The site on this DUF3168 domain-containing protein from Bacilli poses a mixed chemical problem. Aromatic and aliphatic side chains lie among polar groups and exposed backbone, so a binder has to cover greasy surface while supplying partners for the polar atoms it buries. All structures and binding effects described here are computed, and none has been measured.

Target sequence: MDILDMIYNALIADDYINTQASGRIKFYQYPETGDMTGPYIVIDPIDSPTPANFADDTWIKIDYFLQIDVWSNDRKLSEQLADKVRDVMWHQFGFKQTSGPKEYDNGVFRDARRYRGSLYREDFINL

Starting nanobody, numbered sequentially along the chain: EVQLVESGGGVVQPGGSLRLSCVASRINFRYFNMAWYRQTPGNQRDWLATIFVGDPDDYADSVKGRFTVSRDNAKNTVYLQMNSLRPEDTALYYCRDINTNYWGQGTLVTVSS

Computed backbone of the complex, before any changes:
């Protein structure tokens, strides 16, 4: 189960996010040569996934901790798009926003929200 | 690849009820969060409800009290029970899990007199 691909697919499946950030959703960092003519999104794992919900000396879930940045030169658009990302993370994964610092640098607003949640292990699912 | 097939849509008068089904083609169905969405013509898809594994179900305010989700893990099926239907509930209805990479065909619900 590749969590980055799953989040990416969930985000582009949302019509609003896809309309606003069309082709501008990347993992880890946004490339210097990337399209910046509209808002862009970076999905960045903070920690390695960790075992959760131990049963019989094993675990059945994995805990995730990720950051999803929304960048825009329009402050309100960055917040609106980040709110929609938050909703997708909750509705699809049950991941909760744990923090959400905002930054401004050289005309670009960054909404940097962090998300935490758990999913069942892939190998447990495929038994 | 996971396949999810929605069914049970149809034409119903206002105030009526329908039950939609979503059948999954995977063995370990019971370990997936499952969600229902709908799309009206010319509009974006709206989230309706999620069945979480191990957590209480959650509903959008627009359907809370009228729609109920449930699952039958033995049949790999999720249901959406829709009561007190209104014309504005007319839409294509879709189900998803976290492994679905695309939108399917959906099942059409039409509420009209």
């Amino acid at each position: 189960m590749d969590i980055l691909d799953m989040i990416y697919n969930a985000l582009i499946a949302d019509d609003y996010i896809n309309t606003q950030a069309s082709g501008r959703i990347k993992f880890y960092q946004y490339p210097e040569t990337g399209d910046m003519t509209g808002p862009y999104i970076v999905i960045d794992p903070i920690d390695s996934p960790t075992p959760a919900n131990f049963a019989d000396d094993t675990w059945i879930k994995i805990d995730y901790f990720l950051q999803i940045d929304v960048w825009s030169n329009d402050r309100k658009l960055s917040e609106q798009l980040a709110d929609k990302v938050r909703d997708v993370m909750w509705h699809q994964f049950g991941f909760k926003q744990t923090s959400g610092p905002k930054e401004y640098d050289n005309g670009v607003f960054r909404d940097a929200r962090r998300y935490r949640g758990s999913l069942y292990r892939e190998d447990f699912i495929n038994l | 690849e996971v396949q999810l097939v929605e069914s049970g849509g149809g034409v119903v008068q206002p105030g009526g009820s329908l039950r939609l089904s979503c059948v999954a083609s995977r063995i370990n169905f019971r370990y997936f969060n499952m969600a229902w969405y709908r799309q009206t013509p010319g509009n974006q898809r709206d989230w309706l409800a999620t069945i979480f594994v191990g957590d209480p179900d959650d509903y959008a305010d627009s359907v809370k009290g009228r729609f109920t989700v449930s699952r039958d893990n033995a049949k790999n099926t999720v249901y959406l029970q829709m009561n007190s239907l209104r014309p504005e509930d007319t839409a294509l209805y879709y189900c998803r899990d976290i492994n679905t990479n695309y939108w399917g065909q959906g099942t059409l619900v039409t509420v009209s007199s």

At the start, the binder's CDR1 rests on target Tyr120, Phe124 and Ile125, and CDR2 meets the helix ending in target Trp90, His91, Gln92 and Phe93. CDR3 and the framework cover part of that helix and the target's stretch from Met6 to Asp15. Each mutant is built on and compared with the baseline, the best design so far.

## Mutant 1: Y31L, F32K, D97P, N101Y

Incorporating Y31L, F32K, D97P and N101Y is predicted to reduce affinity sharply. No reliable pose emerges. In the baseline, binder Tyr31 lies against target Tyr120, Phe124 and Ile125, and binder Asn101 against target Asn9; the other two positions make no steady contact. Losing the ring at 31 may matter, but the four effects cannot be separated.

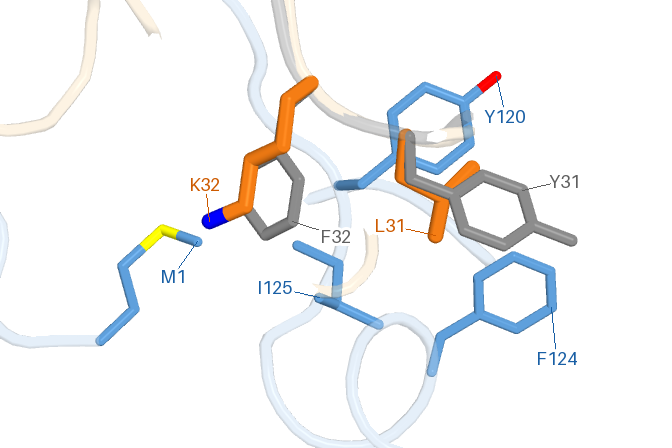
Y31L and F32K overlaid on the baseline pose near target Tyr120, Phe124 and Ile125, with old side chains gray, new ones orange and target residues blue. Throughout, dashed lines are the polar contacts of just the one model drawn; the description keeps to bonds found in a majority of the models.

## Mutant 2: F52R

The binder bearing F52R performs about like the baseline in the prediction. Phe52 in CDR2 packs against target Gly94. Arginine keeps that contact and adds a hydrogen bond to the backbone of target Trp90, a gain perhaps offset by the cost of restraining a flexible, charged side chain. The mutation is set aside.

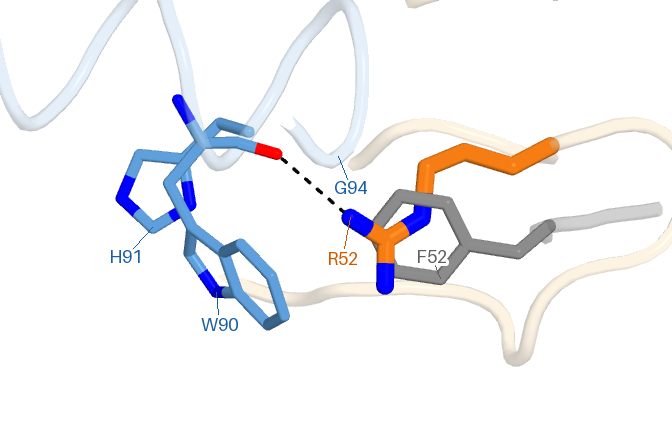
F52R beside target Trp90, His91 and Gly94.

## Mutant 3: I98L

Predicted binding by the I98L mutant trails that of the baseline. Ile98 in CDR3 sits against target Met6, Gln92 and Phe93, while the leucine version cannot be placed with confidence. The two side chains are equally large and similarly hydrophobic, which suggests that the position of the branch matters.

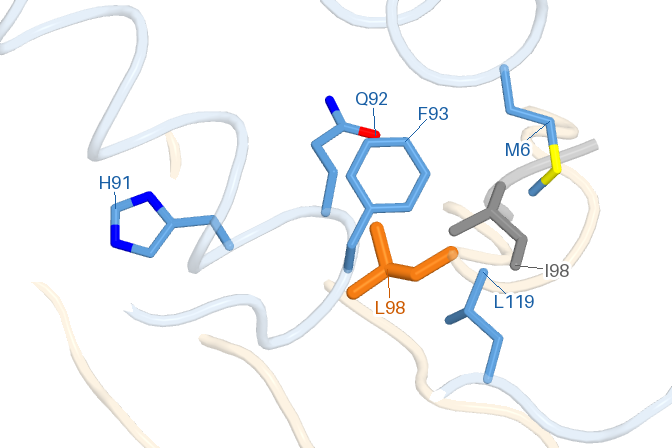
I98L among target Met6, Gln92 and Phe93.

## Mutant 4: Y31T

Against the baseline, Y31T is computed to bind far worse. The model finds no dependable pose. Threonine is probably too short and polar to replace the binder's tyrosine ring across target Tyr120, Phe124 and Ile125.

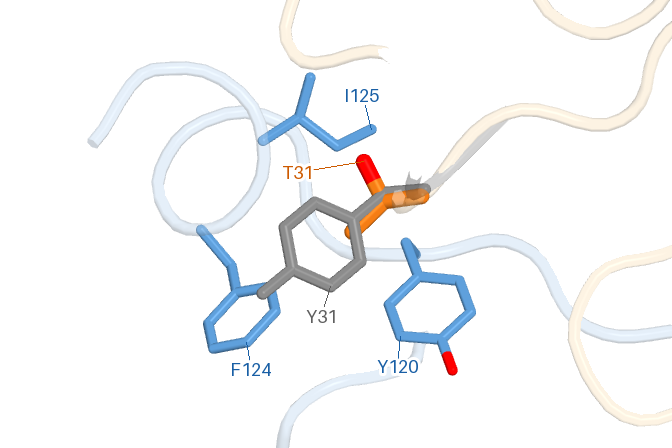
Y31T overlaid on the baseline pose by target Tyr120, Phe124 and Ile125.

## Mutant 5: N28D, D58N

Introducing N28D and D58N is expected to weaken binding greatly. In the baseline, binder Asn28 touches target Ile125 and binder Asp58 hydrogen-bonds to target Trp90; the mutant's placement is uncertain. Both swaps preserve shape, so adding a charge beside hydrophobic surface or removing one from a hydrogen bond could be responsible.

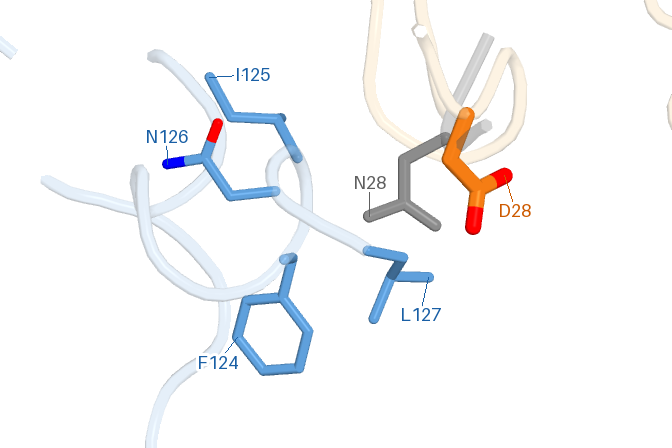
N28D near target Phe124, Ile125 and Asn126.

## Mutant 6: T50I, D58G, R96S, I98P

The binder carrying T50I, D58G, R96S and I98P falls far below the baseline in predicted binding. It has no convincing pose. The mutations remove the groups with which binder Thr50 and Asp58 hydrogen-bond to the target's His91 backbone and Trp90. They also alter CDR3 where Arg96 meets target Ala13 and Ile98 meets target Met6, Gln92 and Phe93, leaving several possible causes.

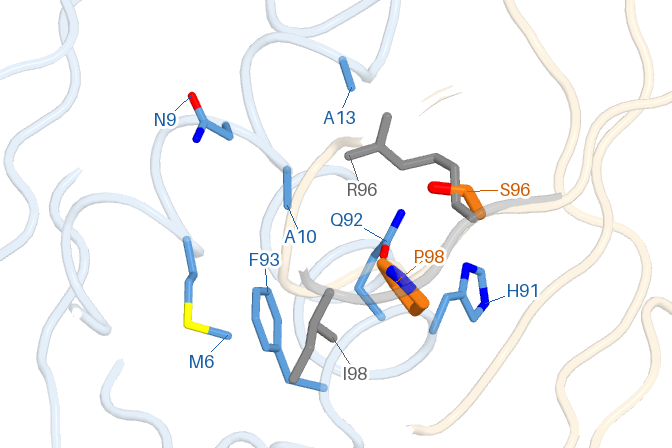
I98P and R96S overlaid on the baseline pose near target Met6, Ala13, Gln92 and Phe93.

## Mutant 7: F52K, R96S

Modelled binding with F52K and R96S lags far behind the baseline. The baseline rests Phe52 on target Gly94 and Arg96 on target Ala13, but this complex is not reliably placed. Since arginine is tolerated at 52, positive charge there is an unlikely explanation by itself. Lysine's different shape or the shortening at 96 may be the cause.

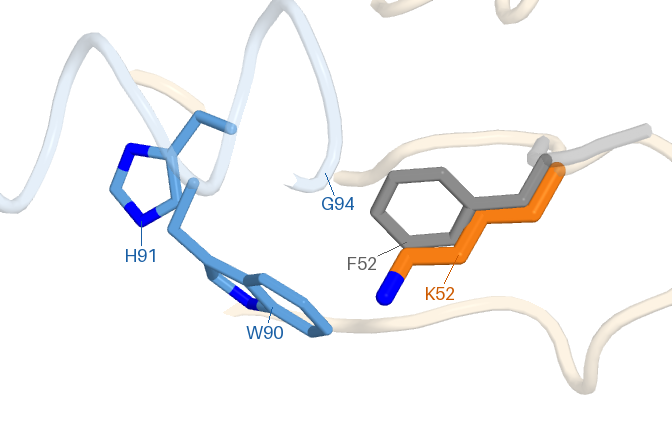
F52K overlaid on the baseline pose by target Trp90, His91 and Gly94.

## Mutant 8: I27T, Y31F, F52T, N99L

With I27T, Y31F, F52T and N99L, the prediction is far worse than the baseline. No trustworthy pose results. Binder Ile27 has no steady contact to lose and Asn99 only grazes target Met6. Position 31 keeps a ring for the target's Tyr120 patch, whereas 52 loses the ring that covers target Gly94, but no single mutation can be blamed.

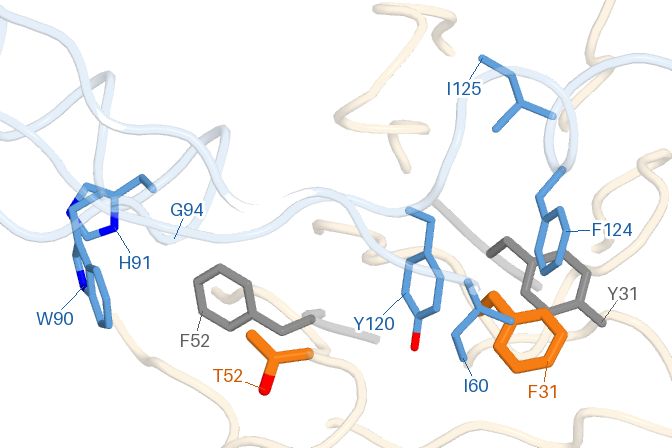
Y31F and F52T with target Gly94, Tyr120, Phe124 and Ile125.

## Mutant 9: F52R, G54D

Incorporating F52R and G54D is predicted to boost affinity. Binder Gly54 makes no steady contact, but aspartate there forms a salt bridge with target Lys61 and both packs against and hydrogen-bonds to target Tyr120. Arg52 trades phenylalanine's contact with target Gly94 for packing on Trp90 and a hydrogen bond to its backbone.

Because F52R alone changes little, Asp54 probably supplies the gain, possibly with help from Arg52. Elsewhere, binder Thr50 gains a hydrogen bond to target Gln92, while Tyr31 leaves target Ile125 and Ile98 leaves target Met6. Both mutations enter the baseline.

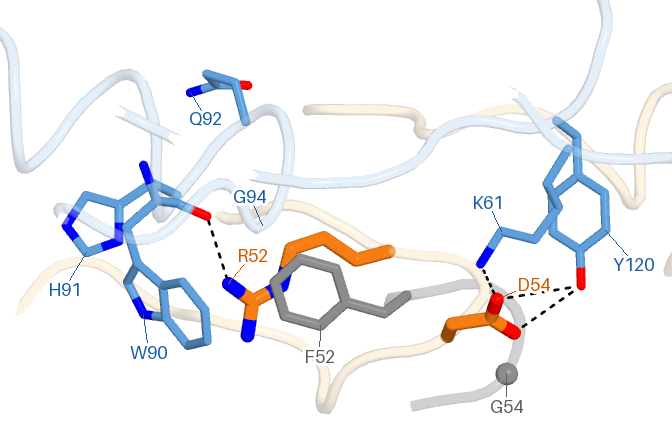
F52R and G54D with target Lys61, Trp90, Gly94 and Tyr120.

## Mutant 10: I98A

The binder bearing I98A underperforms the new baseline in the prediction. Isoleucine packs against target Gln92 and Phe93, which alanine scarcely reaches. The pose survives, but the methyl group apparently leaves this spot underfilled.

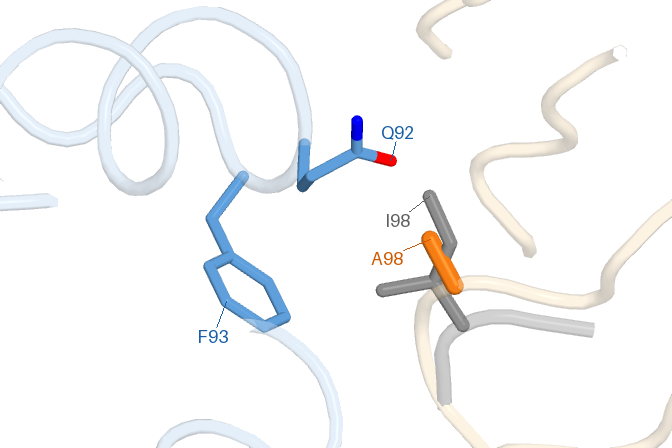
I98A facing target Gln92 and Phe93.

## Mutant 11: N101I

Computed binding by the N101I mutant is weaker than the baseline's. Asn101 in CDR3 now hydrogen-bonds to target Asn9 as well as touching it. Isoleucine cannot make that bond and settles on target Met1, and binder Thr50 loses its bond to target Gln92. The new greasy contact seems a poor exchange for the amide pairing.

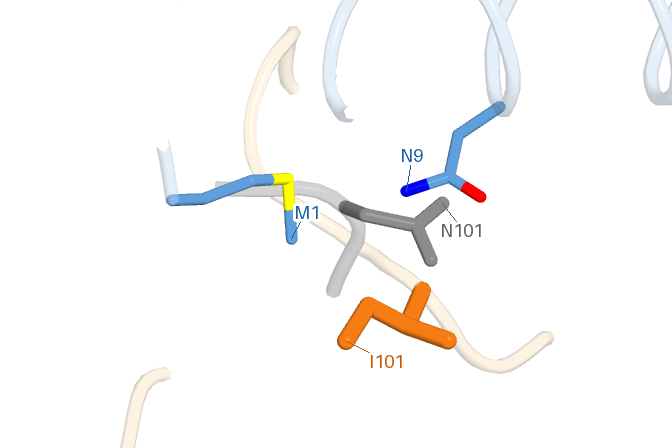
N101I with target Met1 and Asn9.

## Mutant 12: I27V, N33K, A35F, T100Y

Compared with the baseline, the combination of I27V, N33K, A35F and T100Y is modelled as far worse. Its pose is unresolved. In the baseline, binder Asn33 hydrogen-bonds to the backbone of target Gln92, while Ile27, Ala35 and Thr100 just brush target Ile125, Gln92 and Met1, respectively. A lysine and a bulky ring near Gln92 might crowd the helix, though neither is tested alone.

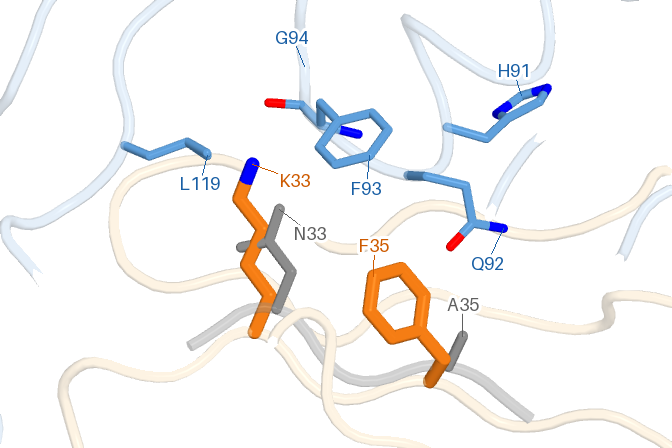
N33K and A35F near target Gln92, Phe93 and Leu119.

## Mutant 13: I27F, T50L

Adding I27F and T50L is expected to lower affinity steeply. The model cannot settle on a pose. Binder Ile27 has only a glancing contact with target Ile125, but Thr50 packs on target His91 and hydrogen-bonds to its backbone and to Gln92. Leucine lacks the hydroxyl, making T50L the likelier cause, although the added bulk at 27 may contribute.

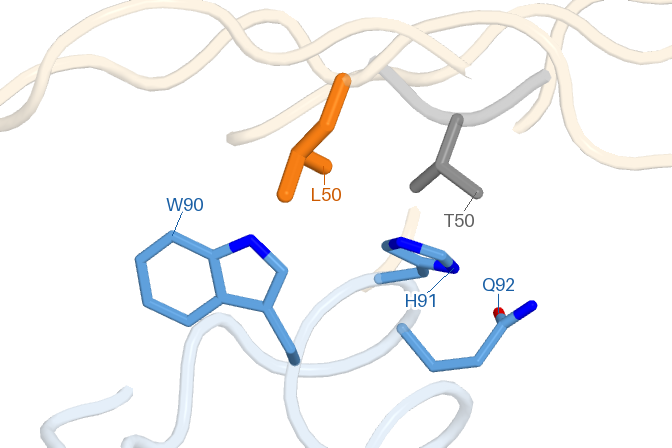
T50L beside target Trp90, His91 and Gln92.

## Mutant 14: R52Y, D55H, D58N, T100L

The binder with R52Y, D55H, D58N and T100L is predicted to underperform the baseline by a wide margin. Its position on the target is uncertain. The baseline uses Arg52 to bond to the target's Trp90 backbone and Asp58 to bond to target His91, while Asp55 and Thr100 are peripheral. Changing three charged CDR2 residues together plausibly upsets this polar network.

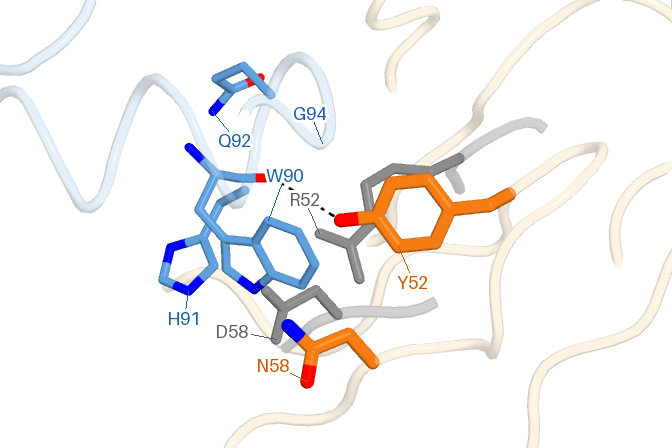
R52Y and D58N near target Trp90, His91 and Gly94.

## Mutant 15: D54R

Predicted binding by the D54R mutant falls far short of the baseline. No credible pose remains. Binder Asp54 pairs with target Lys61 and Tyr120, and arginine would put a larger, positive group next to that lysine. The result supports the inference that the carboxylate suits this spot.

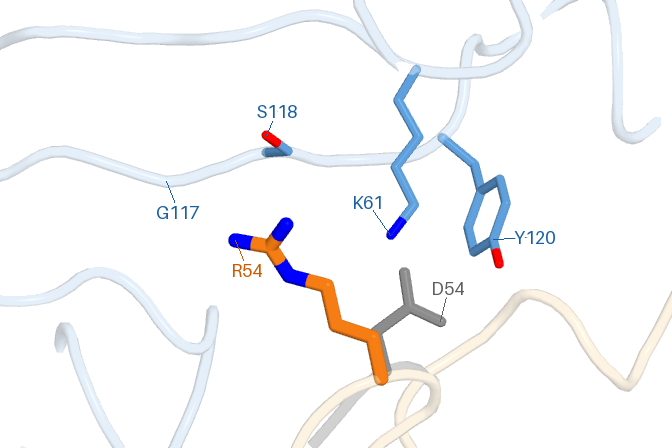
D54R with target Lys61 and Tyr120.

## Mutant 16: I98G

Relative to the baseline, I98G comes out far worse in the calculation. The complex is no longer reliably placed. Glycine removes the whole side chain that meets target Gln92 and Phe93 and may also loosen CDR3. With the leucine and alanine results, this suggests that both volume and shape count at binder position 98.

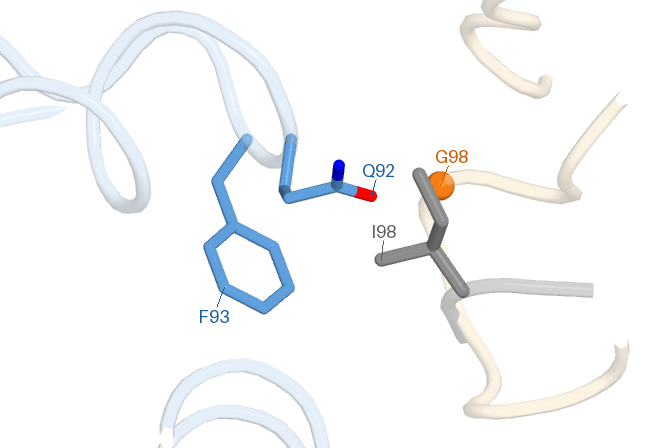
I98G facing target Gln92 and Phe93.

## Mutant 17: N99H

Incorporating N99H is predicted to raise affinity. Asn99 in CDR3 packs on target Met6, and histidine keeps that contact while reaching target Leu119. Its flat ring probably covers more of this hydrophobic surface. Binder Arg96 also gains a hydrogen bond to the target's Asn9 backbone, while Thr50 loses its bond to the His91 backbone. His99 joins the baseline.

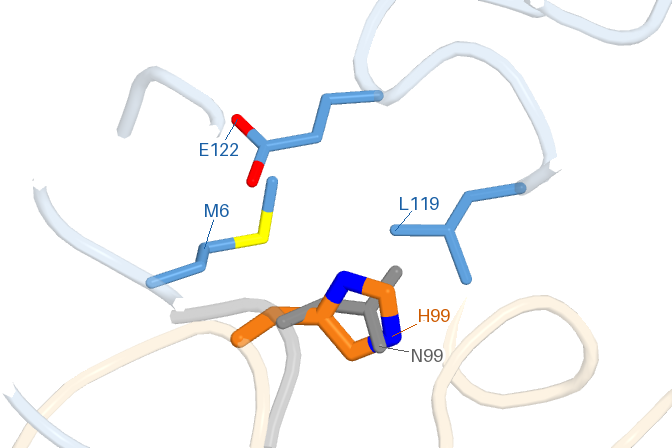
N99H with target Met6, Leu119 and Glu122.

## Mutant 18: Y31F, N33M, A35V, D55Q

The binder bearing Y31F, N33M, A35V and D55Q outperforms the baseline in the prediction. Binder Phe31 stays on target Tyr120 and Phe124 but gives up tyrosine's contact with Asn126. Met33 exchanges asparagine's hydrogen bond to the target's Gln92 backbone for packing on Leu119. Val35 packs against target Gln92, which alanine hardly reaches, and position 55 remains marginal.

Binder Asn28 gains a backbone-to-backbone hydrogen bond with target Ile125, and Tyr37 bonds to target Gln92 as Thr50 lets go of it. Fuller hydrophobic packing is a reasonable explanation, but the credit belongs to the set, and all four mutations are carried forward.

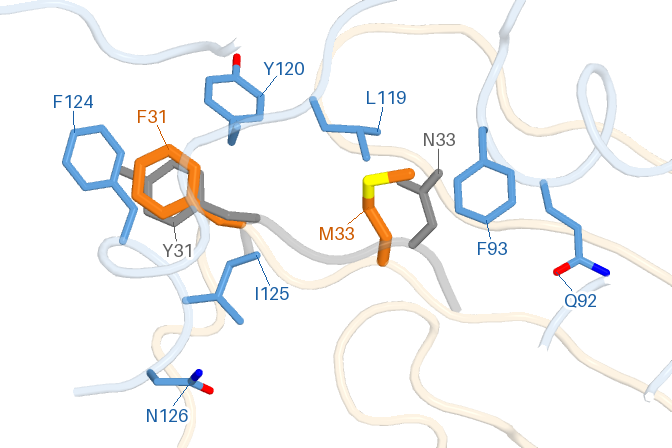
Y31F and N33M with target Gln92, Leu119, Tyr120 and Phe124.

## Mutant 19: M34I, T100I

Modelled binding with M34I and T100I trails the baseline by a long way. Binder position 34 makes no steady contact before or after, and 100 loses only faint contacts with target Met1 and Asn126. Elsewhere, binder Thr50 stops packing on target His91 and Gln92 and Arg45 loses a bond to the target's Ala13 backbone, while a few other contacts appear. These shifts do not clearly explain so large a drop; a change in the binder's own packing is possible.

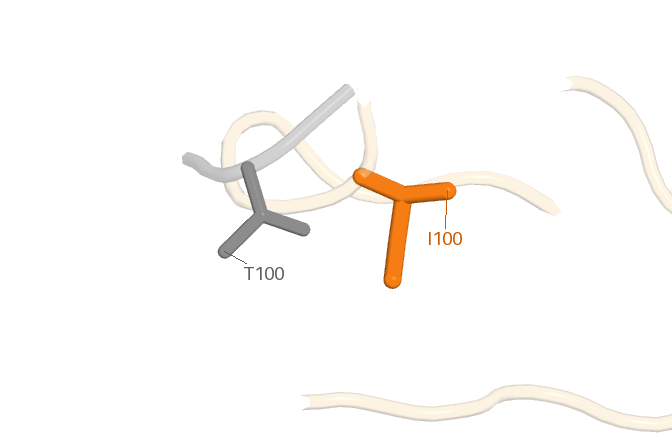
T100I, with the baseline binder overlaid on the mutant's pose and no target residue near enough to draw.

## The resulting design

The best design is mutant 18, which carries Y31F, N33M, A35V, F52R, G54D, D55Q and N99H. It is predicted to bind far better than the starting nanobody, with a confidently modelled interface.

Final sequence: EVQLVESGGGVVQPGGSLRLSCVASRINFRFFMMVWYRQTPGNQRDWLATIRVDQPDDYADSVKGRFTVSRDNAKNTVYLQMNSLRPEDTALYYCRDIHTNYWGQGTLVTVSS

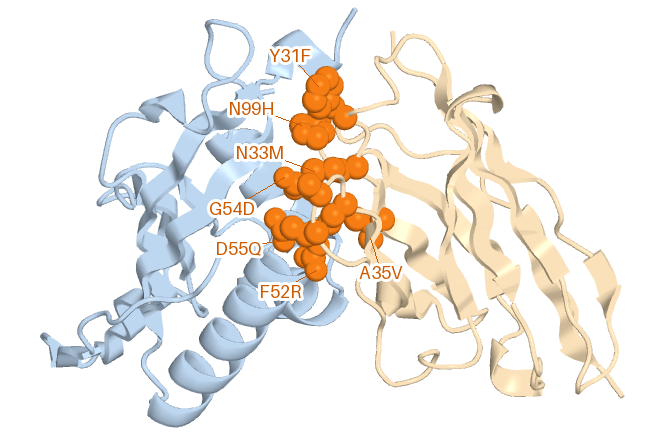
The final complex, with the target pale blue, the binder pale orange and side chains that differ from the start as orange spheres.

## What this target wants

The predictions favor an aspartate at binder position 54 for target Lys61 and Tyr120, isoleucine at 98 against target Gln92 and Phe93, histidine at 99 over target Met6, and an amide at 101 for target Asn9. They also favor an aromatic ring at binder 31 on target Tyr120 and Phe124, apparently with no need for a hydroxyl. Moderate hydrophobic side chains at binder 33 and 35 fit target Leu119 and Gln92, though they are supported only as part of a group.

Along the target's Trp90 to Gln92 segment, the best model uses polar partners in binder Thr50, Arg52, Asp58 and Arg96, whose individual importance is less certain. Framework residues Tyr37, Arg45, Trp47 and Trp103 complete the interface and are untested.

The predictions argue against arginine at binder 54, shrinking or reshaping Ile98, a small polar residue at 31 and isoleucine at 101. More tentatively, they discourage hydrophobic replacements for Thr50 and removal of the charge at 58. Binder positions with little target contact, such as 34 and 100, should not be assumed free to change.